# Minibinder design against a Metallosphaera hydro-lyase beta subunit

The target is the beta subunit of an Fe-S type hydro-lyase of the tartrate/fumarate subfamily, from Metallosphaera.

Target sequence, possibly a single domain of the protein: MSKLETPLKEDVVQSLRLGEEVYLSGKIYIMRDATLRRIFEQGVAPPVNLKDQVVFFGAPSFTKDSNGYTILSVGVTTSQRMEKYIPRLLNELGVKGIVGKGELSERMNPEFSRAKSVYLLFVGGAAALATSSIQRVNKVWWEDLRGEALFEVEVNSLGPAFVAIDAQGGNLLMENREKVLRNLNALLKEE

The site has two parts. A helical stretch near the target's C terminus presents the hydrophobic L173, V180, L181, L184, L187 and L188 among the polar N176, R177 and N183, with E191 just beyond it. The other part consists of strands and loops, which supply K101, G102 and E103, the nonpolar L121, V123 and F162, and the backbone of G124 and G125.

Starting sequence of the 65-residue minibinder: MRFRLGRTRRSPDGKTVAVEVHVEDDAGTRRVLEVVMPAPAPGDDAEDVFLLYWPHYQTARRLPQ

The two are predicted to dock like this:
């Protein structure tokens, strides 16, 4: 298992191997559909430099008062919904890590290798980890988008997350699917 | 050959689930196995957990089809 500090340096990302269990500390950027549409479809410049940063595909549930934001939970968004934005996040904005859930299409593998970046598969309940991992909400942009706003948060040991696409374009879930099918076939033959 | 996940049954301590795995071979023959895996947490993609923890499958049982 590896402890990673954000922003992620290229040499650190290139050293990560498929299936490696990682825990992130530092600033993470939480976003989903509405923020991505504002940037890439409506042409609004990102309000923060995302170079070498980690993007977490999700939406917090929160309260807001005079003291700021309090995160109640973070819903992890299925990464396939964001696939049309991933190449632009990696190549145009210089994002080095994407945290999400679900298998990405095979065509994404070369995008990660080209950008020398990583897809991190989040497992273990984002809601439970949000209450223990998120130290504070540093900033929120585009509050009109509510839960789909852009959140910069400070995290301590956010994880487990697993390297699902590495900087060489390897894909863990694709490899594991083949192993699972062989195992299931063997079990069916034992009768 | 392809698979899909079906019904789950959580263990008494809540740490594992028994999950139905529906398997179809290329000839269209369908079978159901029961596999024990770590319990997905709320919000997890259950297939992620299934594919991620494949080396830890302890028991699989063929169920009547």
């Amino acid at each position: 298992m590896s402890k990673l500090e954000t922003p992620l340096k290229e040499d650190v990302v290139q050293s990560l191997r498929l299936g490696e269990e990682v825990y992130l500390s530092g600033k993470i950027y939480i976003m989903r559909d509405a923020t991505l549409r504002r940037i890439f479809e409506q042409g609004v410049a990102p309000p923060v430099n995302l170079k070498d940063q980690v993007v977490f595909f999700g939406a917090p549930s929160f309260t807001k008062d005079s003291n700021g934001y309090t995160i109640l939970s973070v819903g992890v968004t299925t990464s396939q919904r964001m696939e049309k934005y991933i190449p632009r996040l990696l190549n145009e904005l210089g994002v080095k890590g994407i945290v999400g859930k679900g298998e990405l299409s095979e065509r994404m593998n070369p995008e990660f290798s080209r950008a020398k970046s990583v897809y991190l598969l989040f497992v273990g309940g984002a809601a439970a980890l949000a209450t223990s991992s998120i130290q504070r909400v540093n900033k929120v942009w585009w509050e009109d988008l509510r839960g789909e706003a852009l959140f910069e948060v400070e995290v301590n040991s956010l994880g487990p997350a697993f390297v699902a696409i590495d900087a060489q374009g390897g894909n863990l879930l694709m490899e594991n699917r083949e192993k699972v099918l062989r195992n299931l076939n063997a079990l069916l033959k034992e009768e | 050959m392809r698979f899909r996940l079906g019904r789950t049954r959580r263990s008494p301590d809540g740490k594992t689930v028994a999950v139905e795995v529906h398997v179809e071979d290329d000839a269209g023959t369908r079978r159901v196995l029961e596999v024990v895996m770590p319990a997905p947490a709320p919000g997890d993609d259950a297939e992620d957990v299934f594919l991620l923890y494949w080396p830890h499958y302890q028991t699989a049982r063929r169920l009547p089809q």

Each round mutates the best design so far, called the reference, and is compared with it. All structures and outcomes are computed, not measured in experiments. Mutations are always in the binder, and every residue numbered above 65 belongs to the target.

## Round 1: R31I and G43D

With R31I in strand 3 and G43D in the loop before helix 1, predicted binding is essentially unchanged. Isoleucine lies against target L188, as the arginine does. D43 keeps the backbone hydrogen bond to target K101, adds a salt bridge with it, and hydrogen bonds to the backbone of V76.

Elsewhere, binder V23, L33 and D45 lose their contacts with L188, L184 and K101, respectively, which may cancel the gains. The starting design remains the reference.

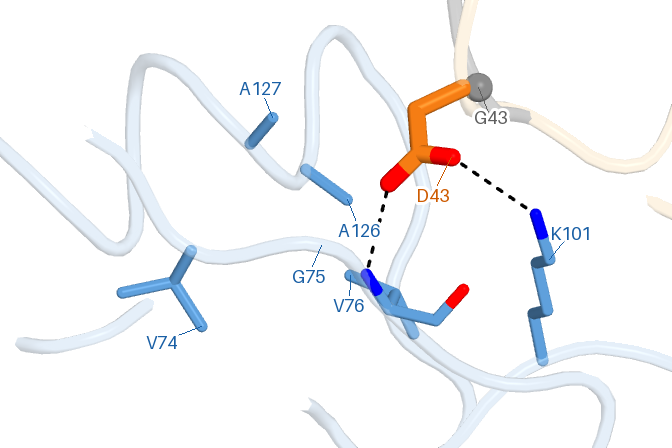
G43D, with the old residue in gray, the new side chain in orange, and target residues including V76, K101 and A127 in blue. Only one of the repeated predictions is pictured each time, with dashes for its possible hydrogen bonds; the text counts only contacts that most of the models share.

## Round 2: L33E

L33E, in strand 3, is predicted to weaken binding greatly. The leucine rests on target L184, whereas the glutamate variant cannot be placed on the target with confidence. A likely reason is the cost of stripping water from a carboxylate beside a leucine-rich surface. L33 stays.

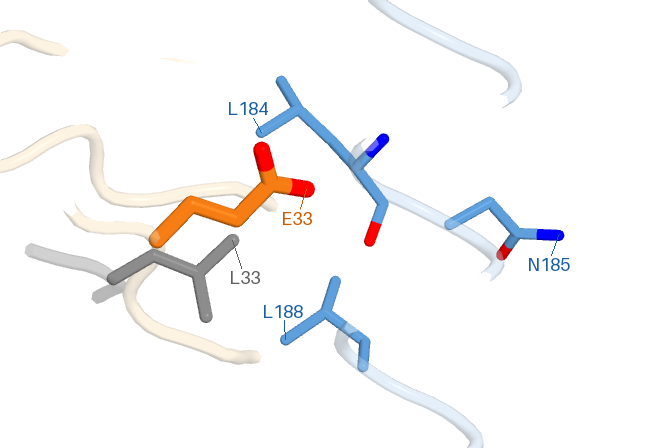
L33E laid onto the earlier design's pose, beside target L184, N185 and L188.

## Round 3: D45N and L51F

Pairing the loop mutation D45N with L51F in helix 1 makes predicted binding weaker. Residue 45 touches target K101 in either form. F51 retains the backbone hydrogen bond to N176 and the contact with R177, but leaves L173 and leans on N176 and V180.

Binder L33 also loses L184, and D44 loses its hydrogen bond to G124. The shift at position 51 is the more visible change, though this round cannot separate the two mutations. Neither is kept.

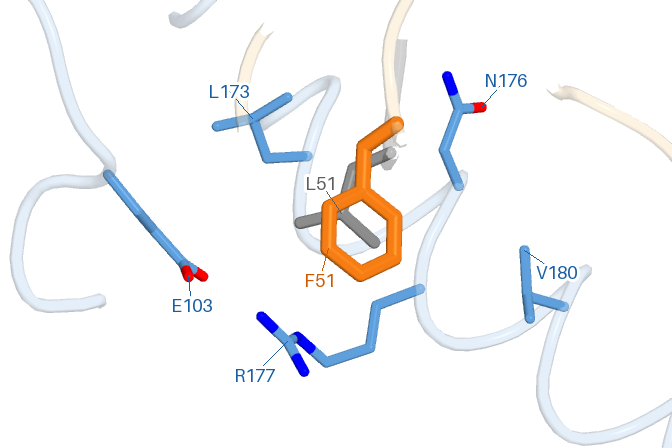
L51F among target E103, L173, N176, R177 and V180.

## Round 4: F3L and D44K

F3L in strand 1 and D44K in the loop before helix 1 are together predicted to diminish binding sharply. In the reference, F3 covers target R177, L181 and L184, while D44 touches V123 and hydrogen bonds to the backbone of G124 and G125.

The variant yields no reliable model of the complex. Either mutation could be responsible: leucine offers less surface than phenylalanine, and a lysine side chain cannot accept hydrogen bonds from backbone amides. Both are dropped.

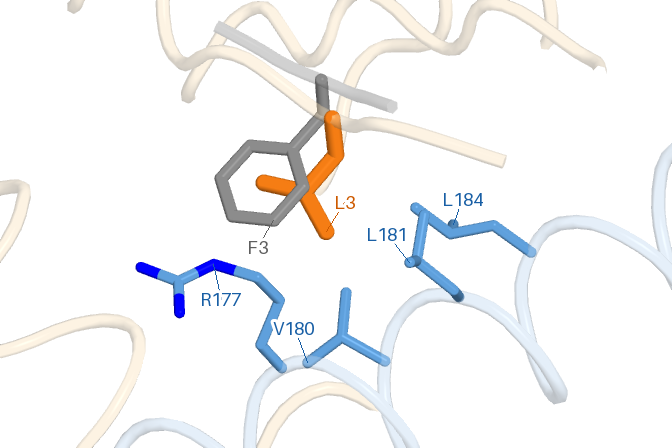
F3L with target R177, V180, L181 and L184.

## Round 5: L33Y

L33Y, in strand 3, is predicted to strengthen binding. Where the leucine meets target L184, the tyrosine reaches L187 and L188, a turn farther along the helix. Binder V23 loses its contact with L188, but the broad aromatic ring plausibly covers this hydrophobic surface well enough to outweigh that. The Y33 design becomes the reference.

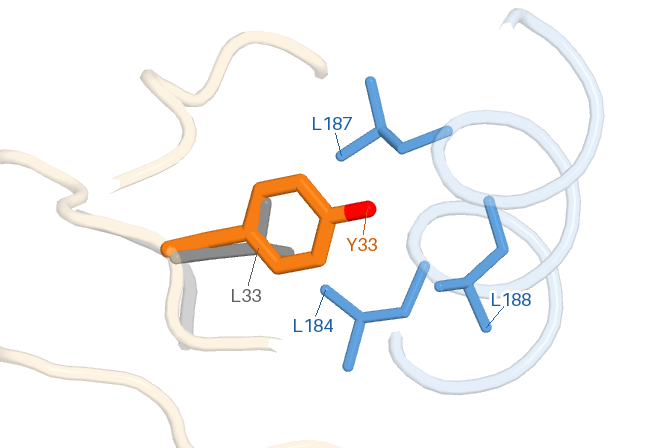
L33Y beside target L184, L187 and L188.

## Round 6: Y33Q

Predicted binding is much weaker with Y33Q. The mutation removes the ring that lies against the target's leucines, and no dependable binding arrangement emerges. Since glutamine is neutral, the result suggests that a flexible polar side chain suits this spot poorly even without the charge tried in round 2. Y33 is retained.

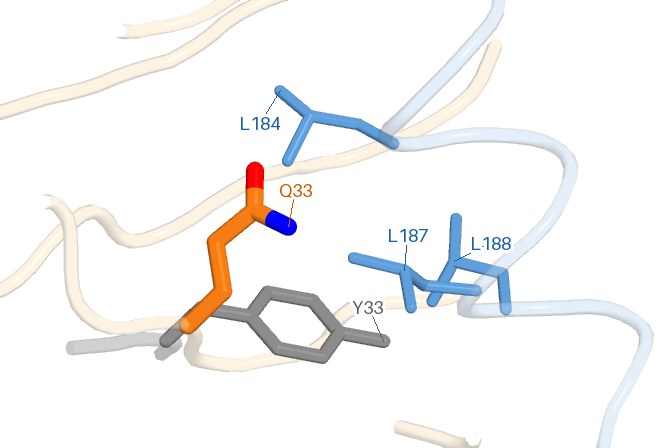
Y33Q superposed on the earlier design's pose, with target L184, L187 and L188.

## Round 7: Y57T and Q58G

Y57T at the end of helix 1, combined with Q58G in the following loop, is predicted to boost binding. Residue 57 has no persistent contact with the target in either form, and residue 58 only grazes target N183 before and after.

The contacts do not explain the gain, and neither mutation can be credited alone. Both enter the reference.

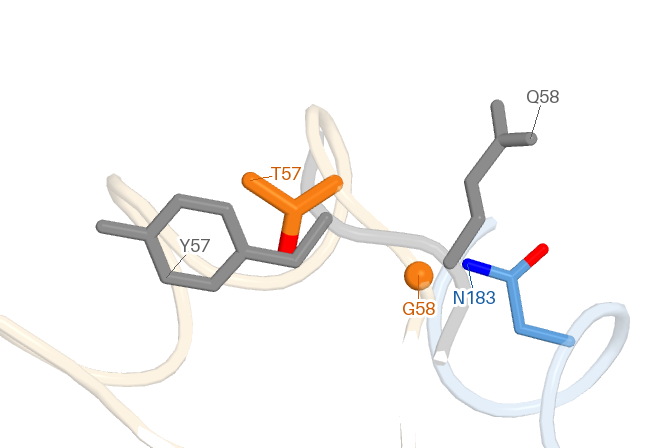
Y57T and Q58G, shown with target N183.

## Round 8: V23I and L52N

With V23I in strand 2 and L52N in helix 1, predicted binding is far weaker. In the current reference, V23 touches target L184, and L52 sits on the nonpolar cluster of L121, V123 and F162. The variant's position on the target is uncertain.

An amide in that cluster would probably have trouble satisfying its hydrogen bonds, although crowding by the larger isoleucine may also contribute. Neither mutation is carried forward.

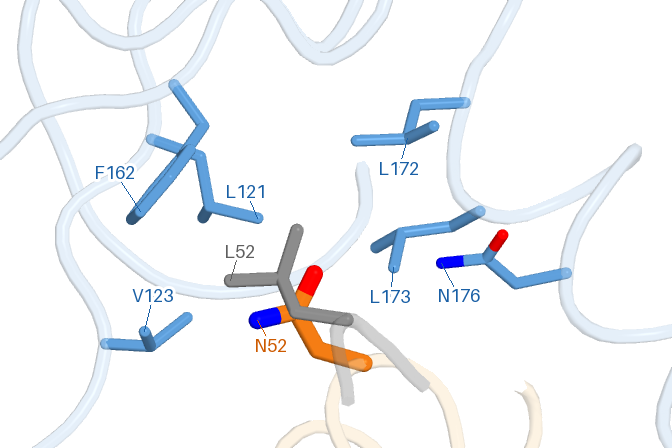
L52N with target residues including L121, V123, F162 and L173.

## Round 9: F3M and D45K

F3M in strand 1 and the loop mutation D45K are jointly predicted to weaken binding. F3 spans target R177, V180, L181 and L184, whereas methionine holds only L184. D45 lies against target K101, but K45 makes no lasting contact, perhaps because the lysines repel each other.

The hydrogen bonds from binder G43 to K101 and from D48 to G102 also disappear. Both parts of the site lose contacts, so the cause may be shared. The reference stands.

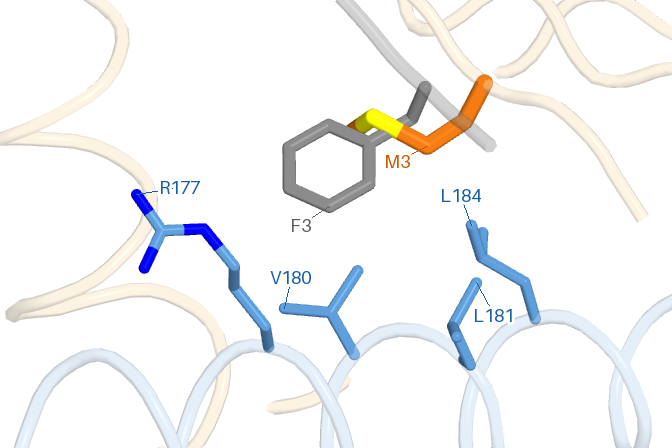
F3M beside target R177, V180, L181 and L184.

## Round 10: G43T

The loop mutation G43T leaves predicted binding about the same. Threonine preserves the backbone hydrogen bond to target K101 and adds contact with A127. Meanwhile, binder Y33 gains a hydrogen bond to E191, and L52 loses L121.

Together with round 1, this suggests that position 43 has room for a small side chain but gains little from one. G43 stays.

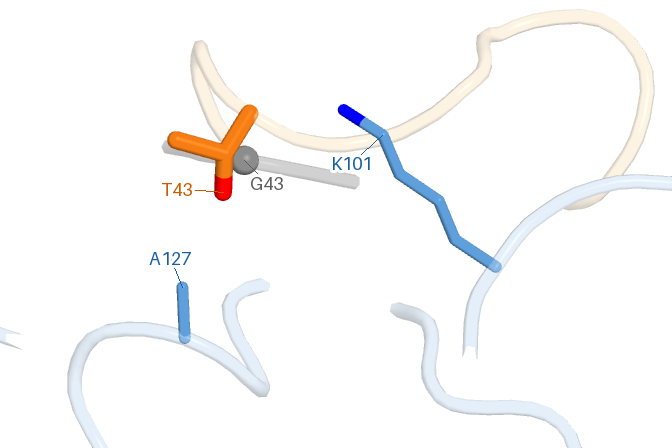
G43T with target K101 and A127.

## Round 11: L51F

On its own, L51F in helix 1 is predicted to diminish binding greatly. As in round 3, the residue gives up target L173 and picks up V180, while keeping R177 and the backbone hydrogen bond to N176. Binder E47 loses its salt bridge to R177, and F3 loses contact with the same arginine.

New contacts from Y33 to E191 and from D44 to G124 do not compensate. The rigid ring seems to fit this space less well than a branched leucine, and L51 is retained.

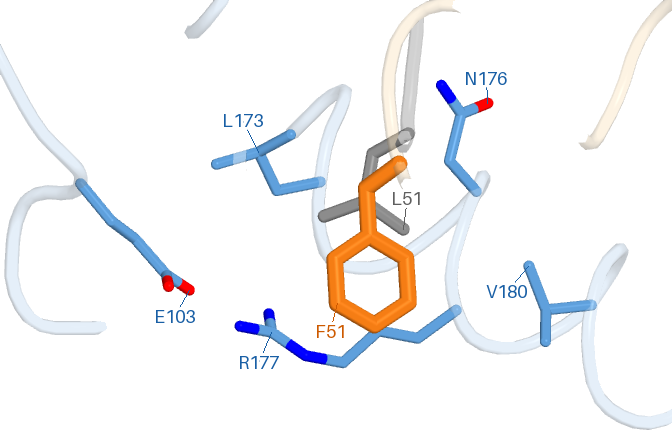
L51F, shown with target E103, L173, N176, R177 and V180.

## Round 12: Y33F

Y33F, in strand 3, makes no appreciable difference to predicted binding. Tyrosine in the current reference contacts target L187, and phenylalanine contacts both L187 and L188. The hydroxyl therefore looks dispensable here, which points to the ring as the source of the gain in round 5. The reference keeps Y33.

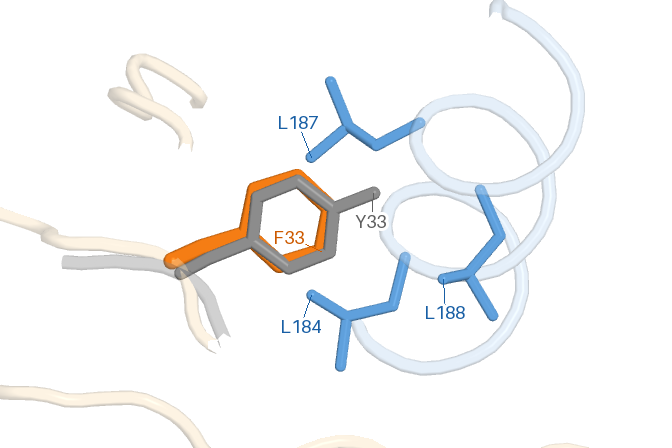
Y33F next to target L184, L187 and L188.

## Round 13: D48I

Predicted binding holds roughly steady with D48I in helix 1. Aspartate hydrogen bonds to the backbone of target G102 and touches L121; isoleucine instead nestles against G102 and L173.

Binder G43 loses its hydrogen bond to K101, D44 shifts its packing from V123 to G124, and E47 no longer sits close to the like-charged E103. Nonpolar contact and reduced repulsion may offset the lost hydrogen bonds. D48 remains in the reference.

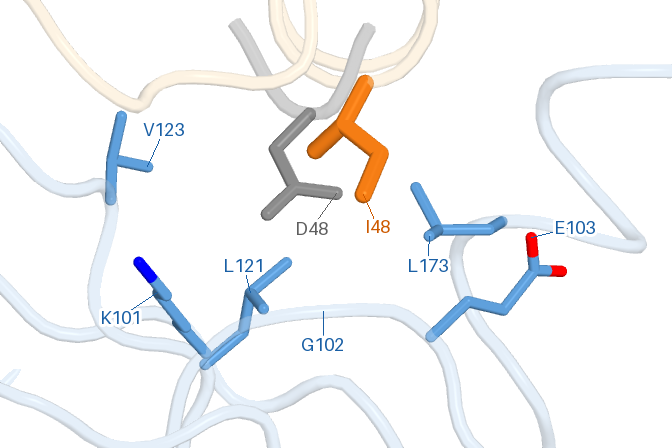
D48I among target residues including G102, E103, L121 and L173.

## Round 14: Y33H

Y33H, in strand 3, is predicted to weaken binding severely. Histidine touches target L187 just as tyrosine does, so the contacts alone do not account for the drop. Its ring is smaller and more polar, however, and a need for hydrophobic surface would fit every residue tried at this position. The mutation is discarded.

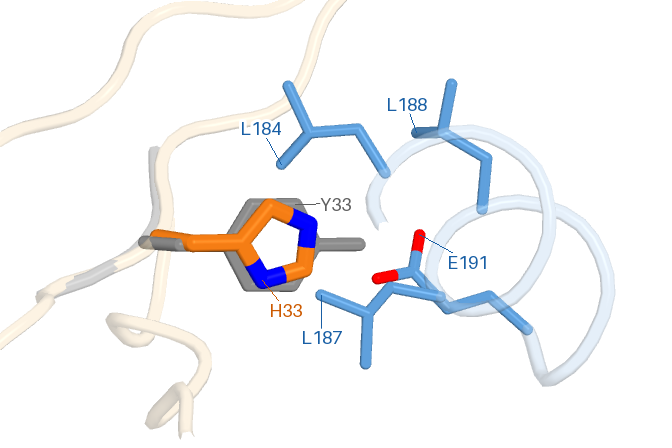
Y33H with target L184, L187, L188 and E191.

## Round 15: D48E and A60K

Combining D48E in helix 1 with A60K in the C-terminal loop makes predicted binding much weaker. The longer acid moves its hydrogen bond from the backbone of target G102 to that of E103, and lies against G102 and L173 instead of L121. Residue 60 only brushes L187 in either form.

Binder Y33 gains a hydrogen bond to E191, but L52 loses L121 and W54 loses L184. This looser hydrophobic packing may explain the result, and it could stem from either mutation. Both are left behind.

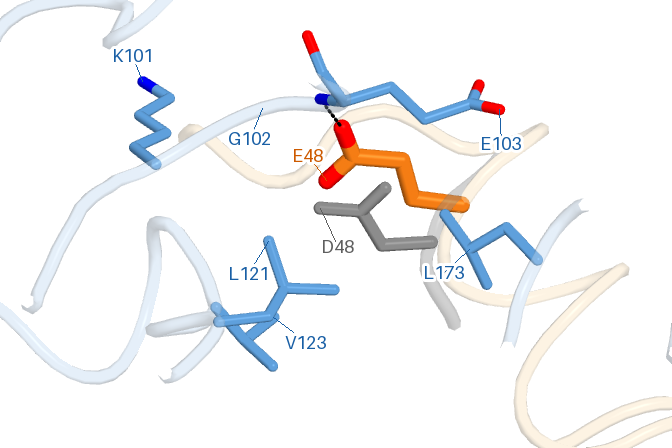
D48E with target residues including G102, E103, L121 and L173.

## Round 16: D25Y

With D25Y in strand 2, predicted binding is stronger. The aspartate hardly reaches target L188, whereas tyrosine lies against L184 and L188 and hydrogen bonds to the backbone of L184.

Binder R31 and Y33 gain contacts with E191, and P55 gains a backbone hydrogen bond to N183, while F3 loses R177 and V21 loses L184. Exchanging a charge for an aromatic ring probably suits this leucine-rich surface. D25Y joins the reference.

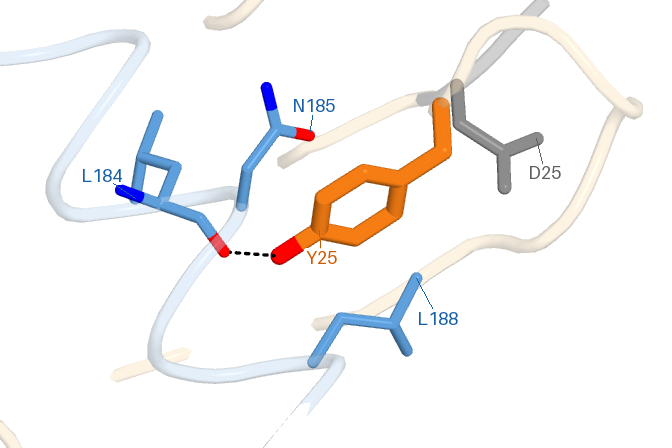
D25Y beside target L184, N185 and L188.

## The final design

The best design overall carries D25Y, L33Y, Y57T and Q58G. Its predicted binding is far stronger than that of the starting design, and its interface is modelled with confidence.

Final sequence: MRFRLGRTRRSPDGKTVAVEVHVEYDAGTRRVYEVVMPAPAPGDDAEDVFLLYWPHTGTARRLPQ

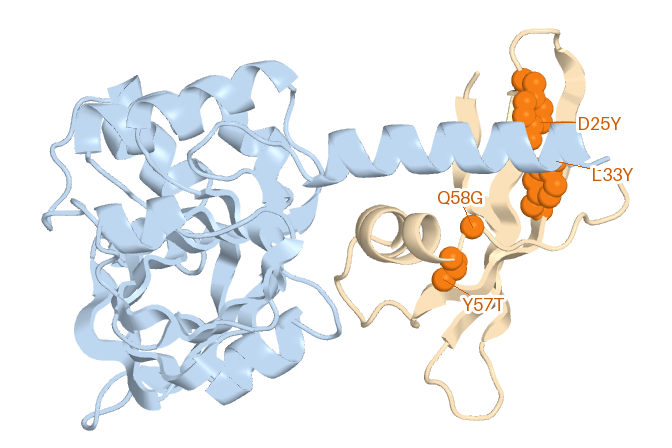
The whole final complex, with the target in pale blue, the binder in pale orange, and side chains that differ from the start as orange spheres.

## What this target wants from a binder

The predictions favor aromatic side chains on the binder's strands, facing the hydrophobic side of the target helix. Tyrosine at position 25 covers target L184 and L188. Position 33 does about equally well with tyrosine or phenylalanine, less well with leucine, and poorly with glutamate, glutamine or histidine. F3 covers target V180, L181 and L184 and appears worth keeping, though its replacements come only in pairs with other mutations.

On binder helix 1, leucine is clearly favored over phenylalanine at position 51, against target L173 and R177. L52 supplies a nonpolar partner for L121, V123 and F162. The untested F50, W54 and P55 add packing around V180.

Polar contacts complete the modelled interface: binder D44 bonds to the backbone of G124 and G125, E47 pairs with R177, and R31 and R62 pair with E191. Position 43 tolerates threonine and position 48 isoleucine, without benefit. Paired mutations give tentative reasons to avoid lysine at 44 or 45, asparagine at 52 and glutamate at 48. Above all, the predictions favor covering the target's C-terminal leucines with large hydrophobic rings and keeping strongly polar side chains out of position 33.